Reshaping a minibinder against the chaperone NapD

The binder covers a β-sheet surface of NapD, a chaperone from unclassified Desulfobacteraceae, where small and hydrophobic residues lie between tyrosines and acidic side chains. It is a 73-residue minibinder that lays two helices across this surface. All structures and binding effects here are computational predictions, with no experiment behind them.

Target sequence: MPIGGFVVNAQPEFVNEVAGELSDIDDVEVYGFDEKGNIVAVIDSESSTIMEAQVKKIEGLDSVLTVGVAYLHAEDEVEKIENGELVIDNPFQNRKKH

Starting binder: SPALEELRAFIEALANLLENTGRYKVEVEEEPGGVLRVEITDRDDPDDRRVYDVTFGSFREFLEDVREMLNQN

Modelled complex:
Amino acid sequence: MPIGGFVVNAQPEFVNEVAGELSDIDDVEVYGFDEKGNIVAVIDSESSTIMEAQVKKIEGLDSVLTVGVAYLHAEDEVEKIENGELVIDNPFQNRKKH
Amino acid sequence: SPALEELRAFIEALANLLENTGRYKVEVEEEPGGVLRVEITDRDDPDDRRVYDVTFGSFREFLEDVREMLNQN
Repeated sequence: MPIGGFVVNAQPEFVNEVAGELSDIDDVEVYGFDEKGNIVAVIDSESSTIMEAQVKKIEGLDSVLTVGVAYLHAEDEVEKIENGELVIDNPFQNRKKH
Repeated sequence: SPALEELRAFIEALANLLENTGRYKVEVEEEPGGVLRVEITDRDDPDDRRVYDVTFGSFREFLEDVREMLNQN
């Protein structure tokens, strides 16, 4: 079961509304947000396919500017950080909404 | 590394949320070998000091503990 940490950047004027919309998406939990539009979210889903679908929903929200994938840990997609090199299978890295 | 930079940004954002509760002190250290170590001290219970290796083995447990800390405040 994969778990991922995300920093969702929204237009600051709409950050509170976007945080509410994120909380309504299955498997997405908002840990908090700031007045600059940064929303800290965690996705804990049954599969990486489900996680990708939830990220796509987040990216589709009108006031979401970027979705930064901070860390992805999945039991069935094993890469590990060794010798100062971070090697992770991350299908969501550097995705932007434009 | 770009992946470690993104992890650190996420951890720093969580640390700010925790510190903004007024209850927790959070220290983030980058150690040799690309290890990111997080230490959380409960100011209301100073003997409750938790240490996490969020890079290699404790990420889920760390997130679950942080969720509880944020929901209690």

Each trial makes a few replacements together in the running best, initially the starting binder. Replacements are always in the binder, and target residues are labelled as such.

Trial 1 makes R60→Y and L70→N in the second helix. R60 forms a salt bridge with target D44, hydrogen bonds to the backbone of target M1 and rests on target I3, while L70 leans on target Y31. There is reason to expect that the pair makes binding much weaker. Y60 lies against target I3 and E75 but loses both polar links, and N70 trades a hydrophobic contact for a hydrogen bond to the backbone of target Y31. Losing the charge pair probably contributes. The starting binder stays.

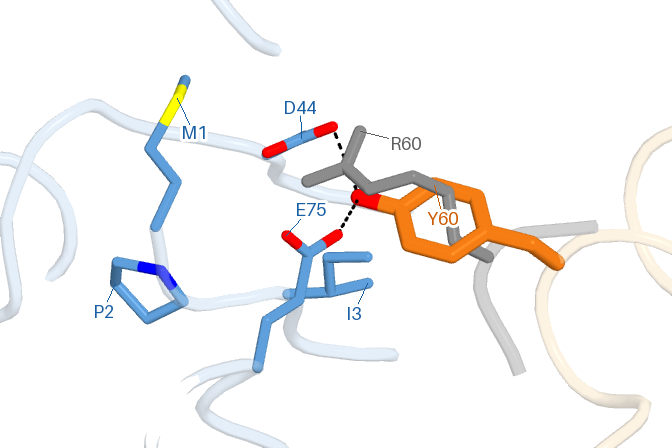
R60→Y near target M1, I3 and D44, with the old side chain gray, the new one orange and target residues blue. Only one of the repeated predictions is pictured each time, with dashes for its possible hydrogen bonds; a bond that most other predictions lack is treated as absent in the text.

Trial 2 tries P2→G, L17→A and G34→Y. L17, in the first helix, covers target Y31, G32 and V40; P2 only grazes target Q93, and G34, in a strand, has no lasting contact. It seems from the prediction that this set, placed in the running best, is strongly unfavorable to binding. A17 hardly reaches target Y31 and G32, and neither G2 nor Y34 engages the target. Alanine is probably too short to cover the leucine's patch.

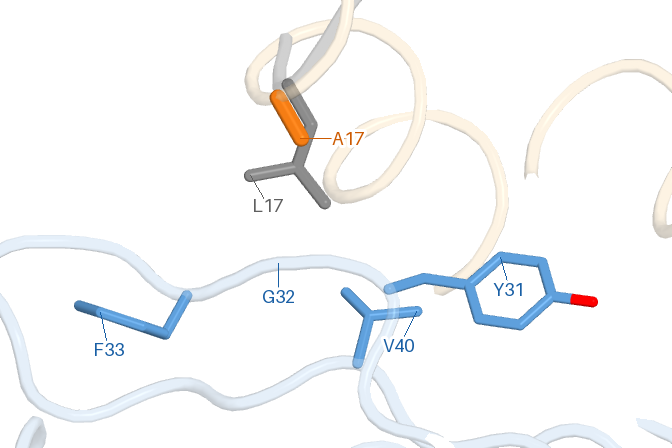
L17→A beside target Y31, G32, F33 and V40.

Trial 3 combines A3→W, E6→M and R67→E. In the first helix, A3 brushes target A70 and E6 brushes target V69 and A70. R67, in the second, lies along target Y31 and forms a salt bridge with target E29. The predicted status of the set is diminished affinity versus the running best. W3 gains contact with target Y71 and M6 with target V69, but E67 puts a negative charge beside target E29. That repulsion likely outweighs the added hydrophobic contact.

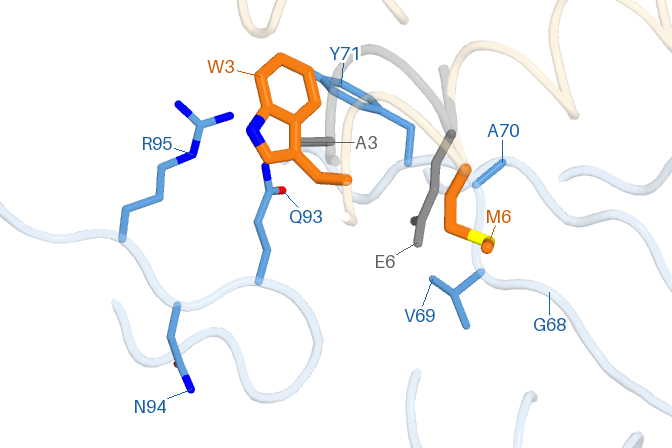
E6→M and A3→W near target V69, A70 and Y71.

Trial 4 makes E6→Q, N20→Q and F56→A. E6 sits lightly by target V69 and A70, N20 has no regular partner, and F56, in the loop before the second helix, rests on target I81. In the model, these replacements favor binding. The binder repositions: Q6 settles against target V69, Q20 grazes target F33 and D34, and A56 comes just within reach of target L72 and H73. Binder T55 loses its backbone hydrogen bond to target Y71. Removing the bulky ring may let the loop sit differently, though no replacement can be credited alone. All three are carried into the running best.

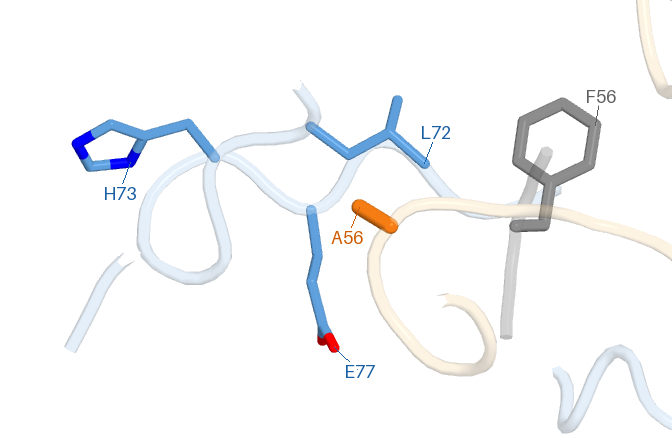
F56→A near target L72, H73 and E77, with the old binder laid onto the new pose.

Trial 5 introduces Q6→M, R60→K and R67→S. Q6 contacts target V69, and the arginines pair with target D44 and E29, respectively. There is reason to expect weaker binding from this combination. In an altered pose, M6 meets target A70. K60 keeps its salt bridge but loses the hydrogen bond to target M1, and S67 offers target E29 only a neutral hydrogen bond. Arginine's combination of reach, charge and multiple hydrogen bond donors may be hard to replace.

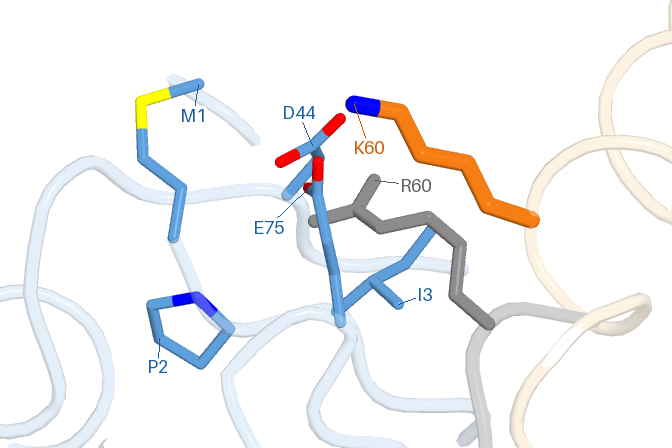
R60→K near target M1, I3 and D44.

Trial 6 tests T55→I in the loop and E61→K in the second helix. T55 skims target L72, and E61 has no consistent target contact. The pair appears, by computation, to be unfavorable to binding. I55 skims target Y71 instead, and K61 remains unengaged. The contacts do not explain this result.

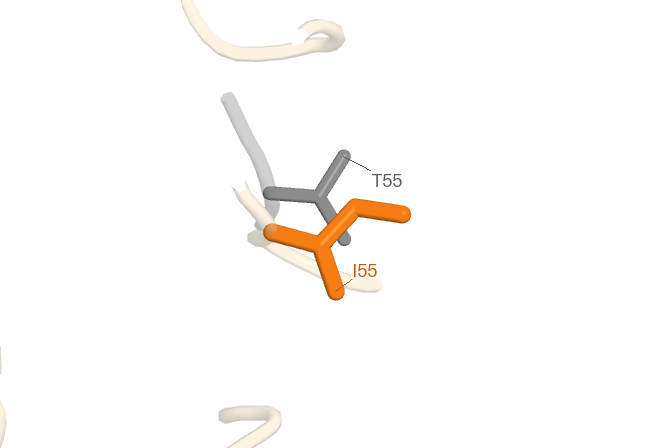
T55→I, with the old binder laid onto the new pose and no target residue close enough to draw.

Trial 7 makes G57→F and V66→A. G57, in the loop, has no lasting contact, while V66, in the second helix, presses on target Y31. The predicted status of this pair is improved affinity over the running best. F57 reaches target A74 and I88, and as the binder resettles, its A56 and L7 close onto target L72, with A56 also meeting target H73. A66 only grazes target Y31, and binder L14 leaves that ring. The new hydrophobic patch under F57 is the likeliest source of the gain, although the two replacements are not separated. Both join the running best.

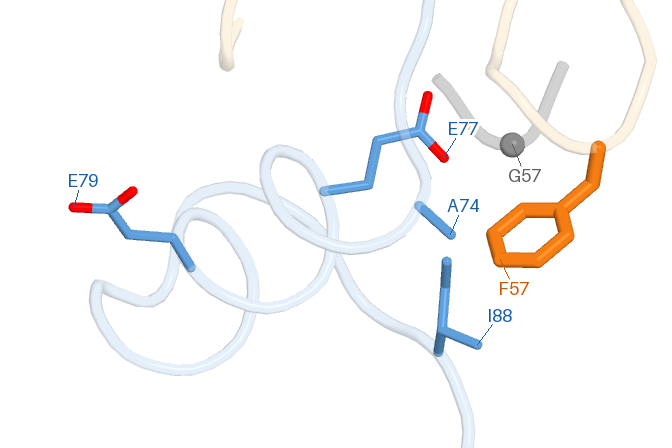
G57→F near target A74, E77 and I88.

Trial 8 brings L7→I, A56→P and R60→Y. L7, in the first helix, touches target A70 and L72. A56 nestles against target L72, H73 and A74, its backbone hydrogen bonding to target E77, and R60 holds target M1, I3 and D44. These interface replacements are predicted to disfavor binding. I7 keeps its partners and P56 makes a backbone hydrogen bond with target H73, but Y60 loses hold of the target. The binder moves, and its L63 gives up target I3 and Y31. Proline lacks a backbone NH to donate and tyrosine lacks a positive charge, so either could contribute.

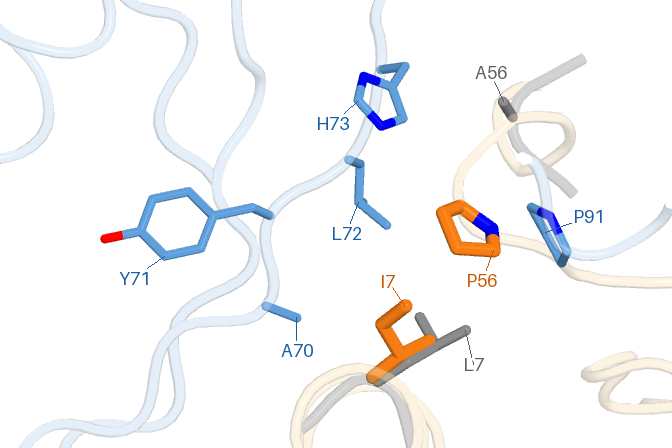
A56→P and L7→I near target A70, L72 and H73, with the old binder laid onto the new pose.

Trial 9 tries F10→Y, A56→L and L63→E. F10, in the first helix, covers target G5, F6, V7, V40 and A70. A56 fits against target L72 to A74, and L63, in the second helix, rests on target I3 and V42. There is reason to expect that this set makes binding far weaker. Y10 keeps the old contacts and adds target Y71, but L56 disengages, and E63 leaves its hydrophobic partners to hydrogen bond with target Y71 in a changed pose. A carboxylate probably suits the nonpolar site at 63 poorly.

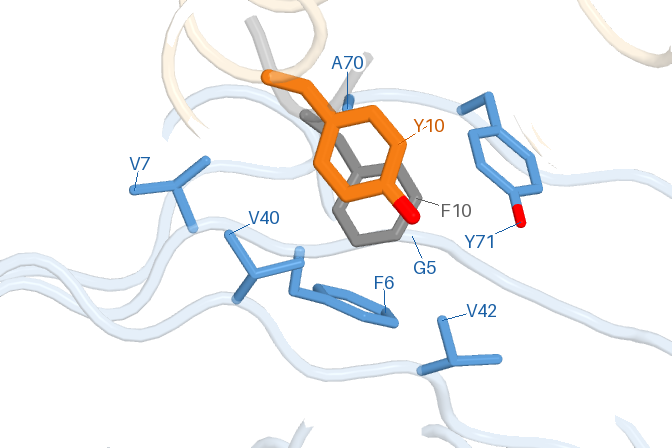
F10→Y among target G5, F6, V7, V40 and A70.

Trial 10 combines A9→F, G34→Y and T55→H. A9, in the first helix, is just within reach of target V7, G34 has no regular partner, and T55 brushes target L72 and E77. Placed in the running best, the set seems unfavorable to modelled binding. F9 gains a firmer contact with target V7, Y34 finds no partner, and H55 skims target Y71. Binder A56 loses its links to target L72, H73 and E77, suggesting that unseating the loop costs more than the new ring provides.

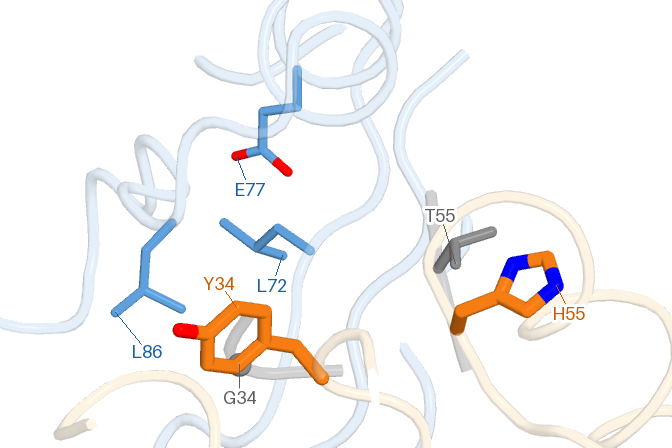
G34→Y and T55→H with target L72, E77 and L86.

Trial 11 makes Q6→A, F59→R and L70→Y. Q6 lightly touches target G68 to A70. In the second helix, F59 lies over target G4 and L72, and L70 meets target Y31. The computed status is sharply diminished affinity. A6 contacts target A70, Y70 covers target Y31 and G32, and R59 hydrogen bonds to the backbone of target L72 but leaves target G4. Binder A56 again comes loose. A flat ring may cover the exposed glycine better than a flexible, charged chain can.

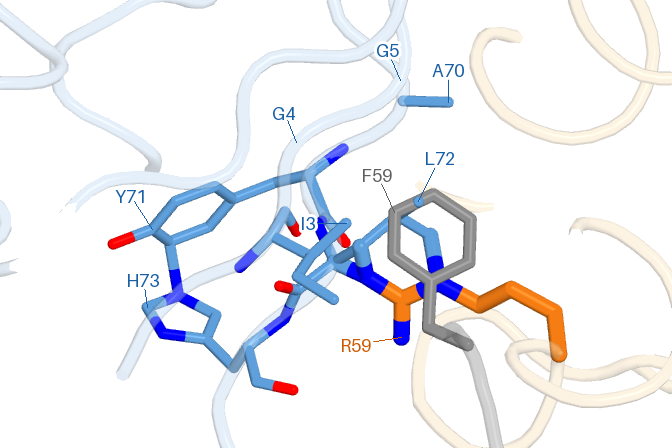
F59→R near target G4, L72 and H73.

Trial 12 introduces L17→D, G34→P and E64→D. L17 now spans target Y31, G32, F33 and V40, G34 is unengaged, and E64, in the second helix, grazes target Y31. In the prediction, these replacements strongly disfavor binding. The variant cannot be placed reliably on the target, so no new contacts can be read. Burying aspartate on a hydrophobic patch is a plausible cause, and proline could also distort the binder's strand.

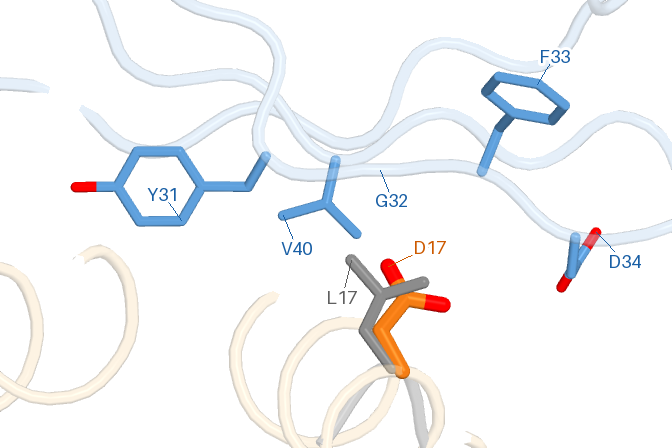
L17→D near target Y31, G32, F33 and V40, with the variant laid onto the earlier design's pose.

Trial 13 tests L14→Y and F57→D. L14, in the first helix, sits on target V40, and F57 on target A74 and I88. There is reason to expect much weaker binding. The binder is displaced, with Y14 scarcely reaching target V40 and D57 only brushing target H73. Tyrosine may be too bulky at 14, while aspartate cannot supply the nonpolar surface of the ring at 57.

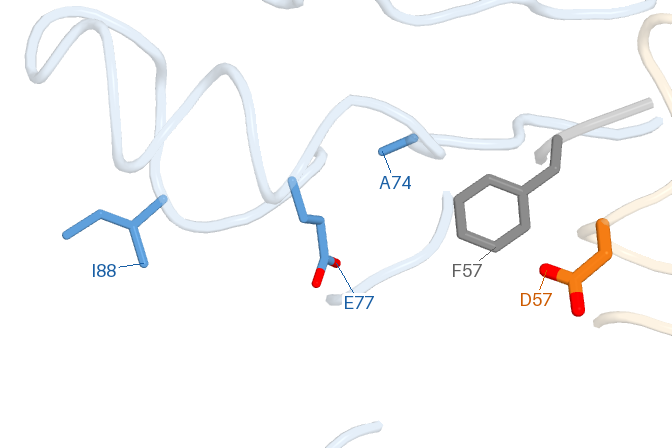
F57→D near target A74, E77 and I88.

Trial 14 makes L7→F and L14→I. The leucines contact target A70 and L72, and target V40, respectively. It seems that the pair is unfavorable to predicted binding. I14 adds target Y31, but F7 loses target L72, and binder A56 parts from target L72, H73 and E77. Both replacements remain hydrophobic, which suggests that shape matters here too.

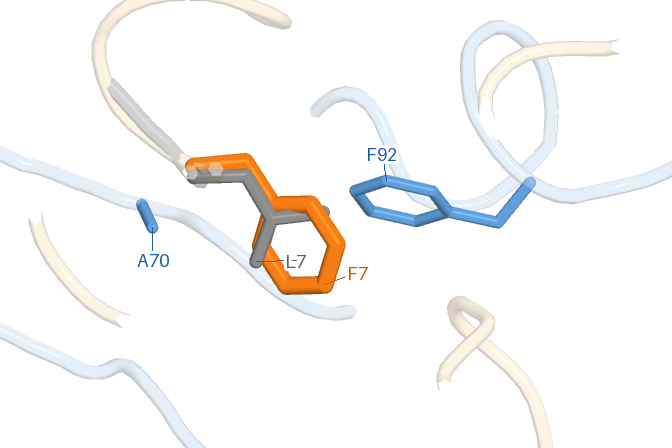
L7→F near target A70 and F92, with the old binder laid onto the new pose.

Trial 15 restores three starting residues through Q6→E, A56→F and F57→G. Q6 grazes target G68 to A70, while A56 and F57 together cover target L72 to A74 and I88. The predicted status of the reversal is diminished affinity. E6 contacts target V69, but F56 only brushes target H73 and G57 has no partner. This supports the idea that the ring serves better at 57 than at 56.

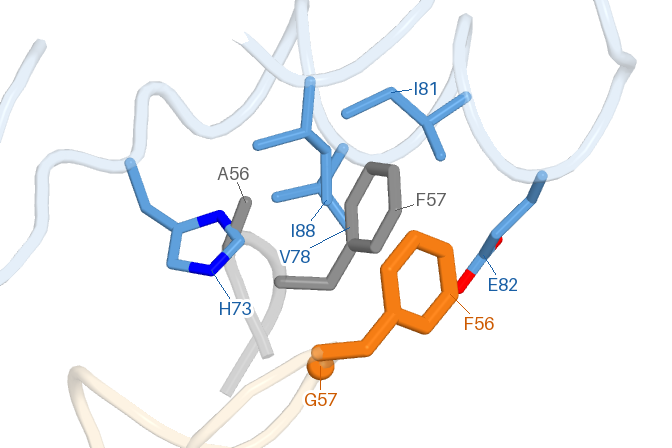
A56→F and F57→G near target H73, I81 and I88, with the old binder laid onto the new pose.

Trial 16 tries G34→K and A56→R. G34 has no persistent contact, and A56 is tucked against target L72 to A74. These replacements are computed to disfavor binding. As the binder moves, K34 makes only glancing contact with target N83, and R56 with target E79 and I81. Like leucine and phenylalanine, arginine seems too large for the alanine's place.

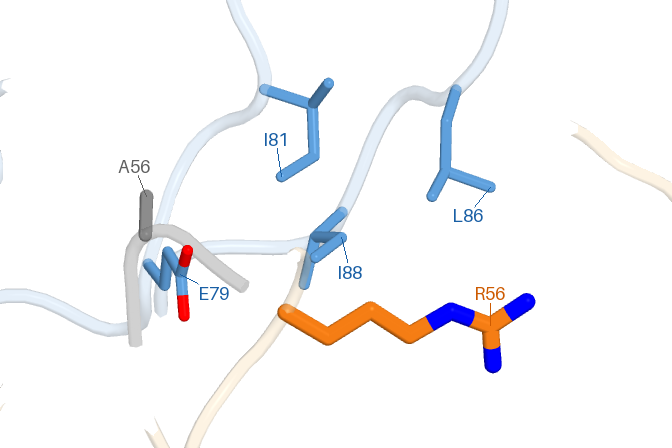
A56→R near target E79, I81 and I88, with the old binder laid onto the new pose.

Trial 17 makes F10→L and L17→M. F10 spreads over target G5 to V7, V40 and A70, and L17 over target Y31 to F33 and V40. There is reason to expect that the pair weakens binding greatly. L10 no longer reaches target G5 or F6, M17 loses target Y31, and binder A56 slips off target L72 and H73. Even these conservative replacements apparently leave the sheet less well covered.

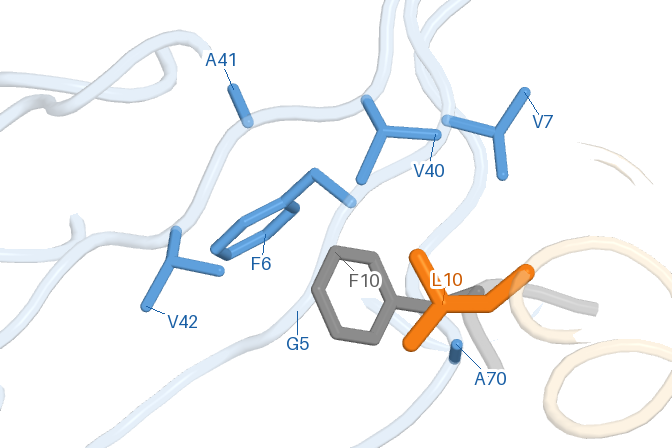
F10→L among target G5, F6, V7, V40 and A70.

Trial 18 combines L14→A, L17→E and R60→K. Both leucines meet target V40, L17 also covers target Y31 to F33, and R60 links to target M1, I3 and D44. The set appears strongly unfavorable to binding in the model. No dependable bound arrangement emerges. Shrinking one leucine and charging its neighbor probably breaks up the first helix's hydrophobic face.

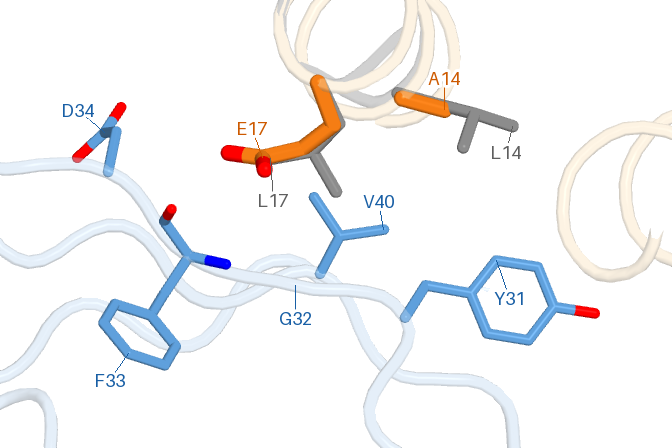
L17→E and L14→A near target Y31, F33 and V40, with the variant laid onto the earlier design's pose.

The best design overall comes from trial 7 and carries E6→Q, N20→Q, F56→A, G57→F and V66→A. Its interface is modelled with confidence, and it is predicted to bind better than the starting binder.

Final binder: SPALEQLRAFIEALANLLEQTGRYKVEVEEEPGGVLRVEITDRDDPDDRRVYDVTAFSFREFLEDAREMLNQN

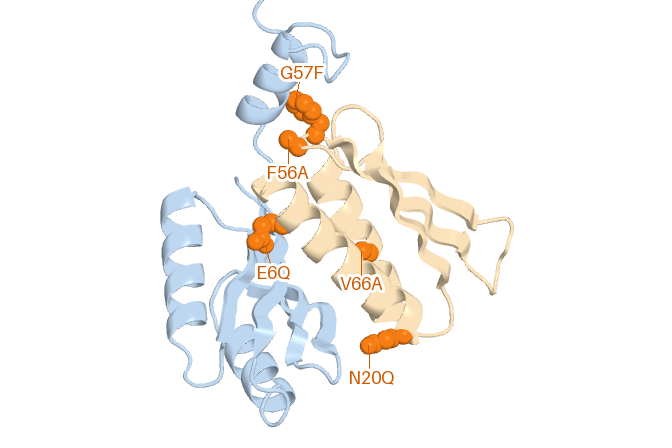
The whole final complex, with the target pale blue, the binder pale orange and side chains that differ from the start as orange spheres.

For this target, the predictions favor a closely fitted hydrophobic face with positive charges alongside, though grouped replacements leave each position's share uncertain. In the binder's first helix, they favor phenylalanine at 10 over target G5 to V7, and leucines at 7, 14 and 17 against target A70 and L72, V40, and Y31 to F33. In the second, F59 covers target G4 and L72, L63 covers target I3 and V42, and L70 meets target Y31, while arginines at 60 and 67 pair with target D44 and E29. In the loop, the favored arrangement is a small alanine at 56, close to target L72 to A74, followed by a ring at 57 that reaches target A74 and I88.

The predictions argue against acidic residues at binder positions 17, 57, 63 and 67, against bulk or proline at 56, and against giving up either arginine. They also caution against extra contacts that come at the price of unseating the loop.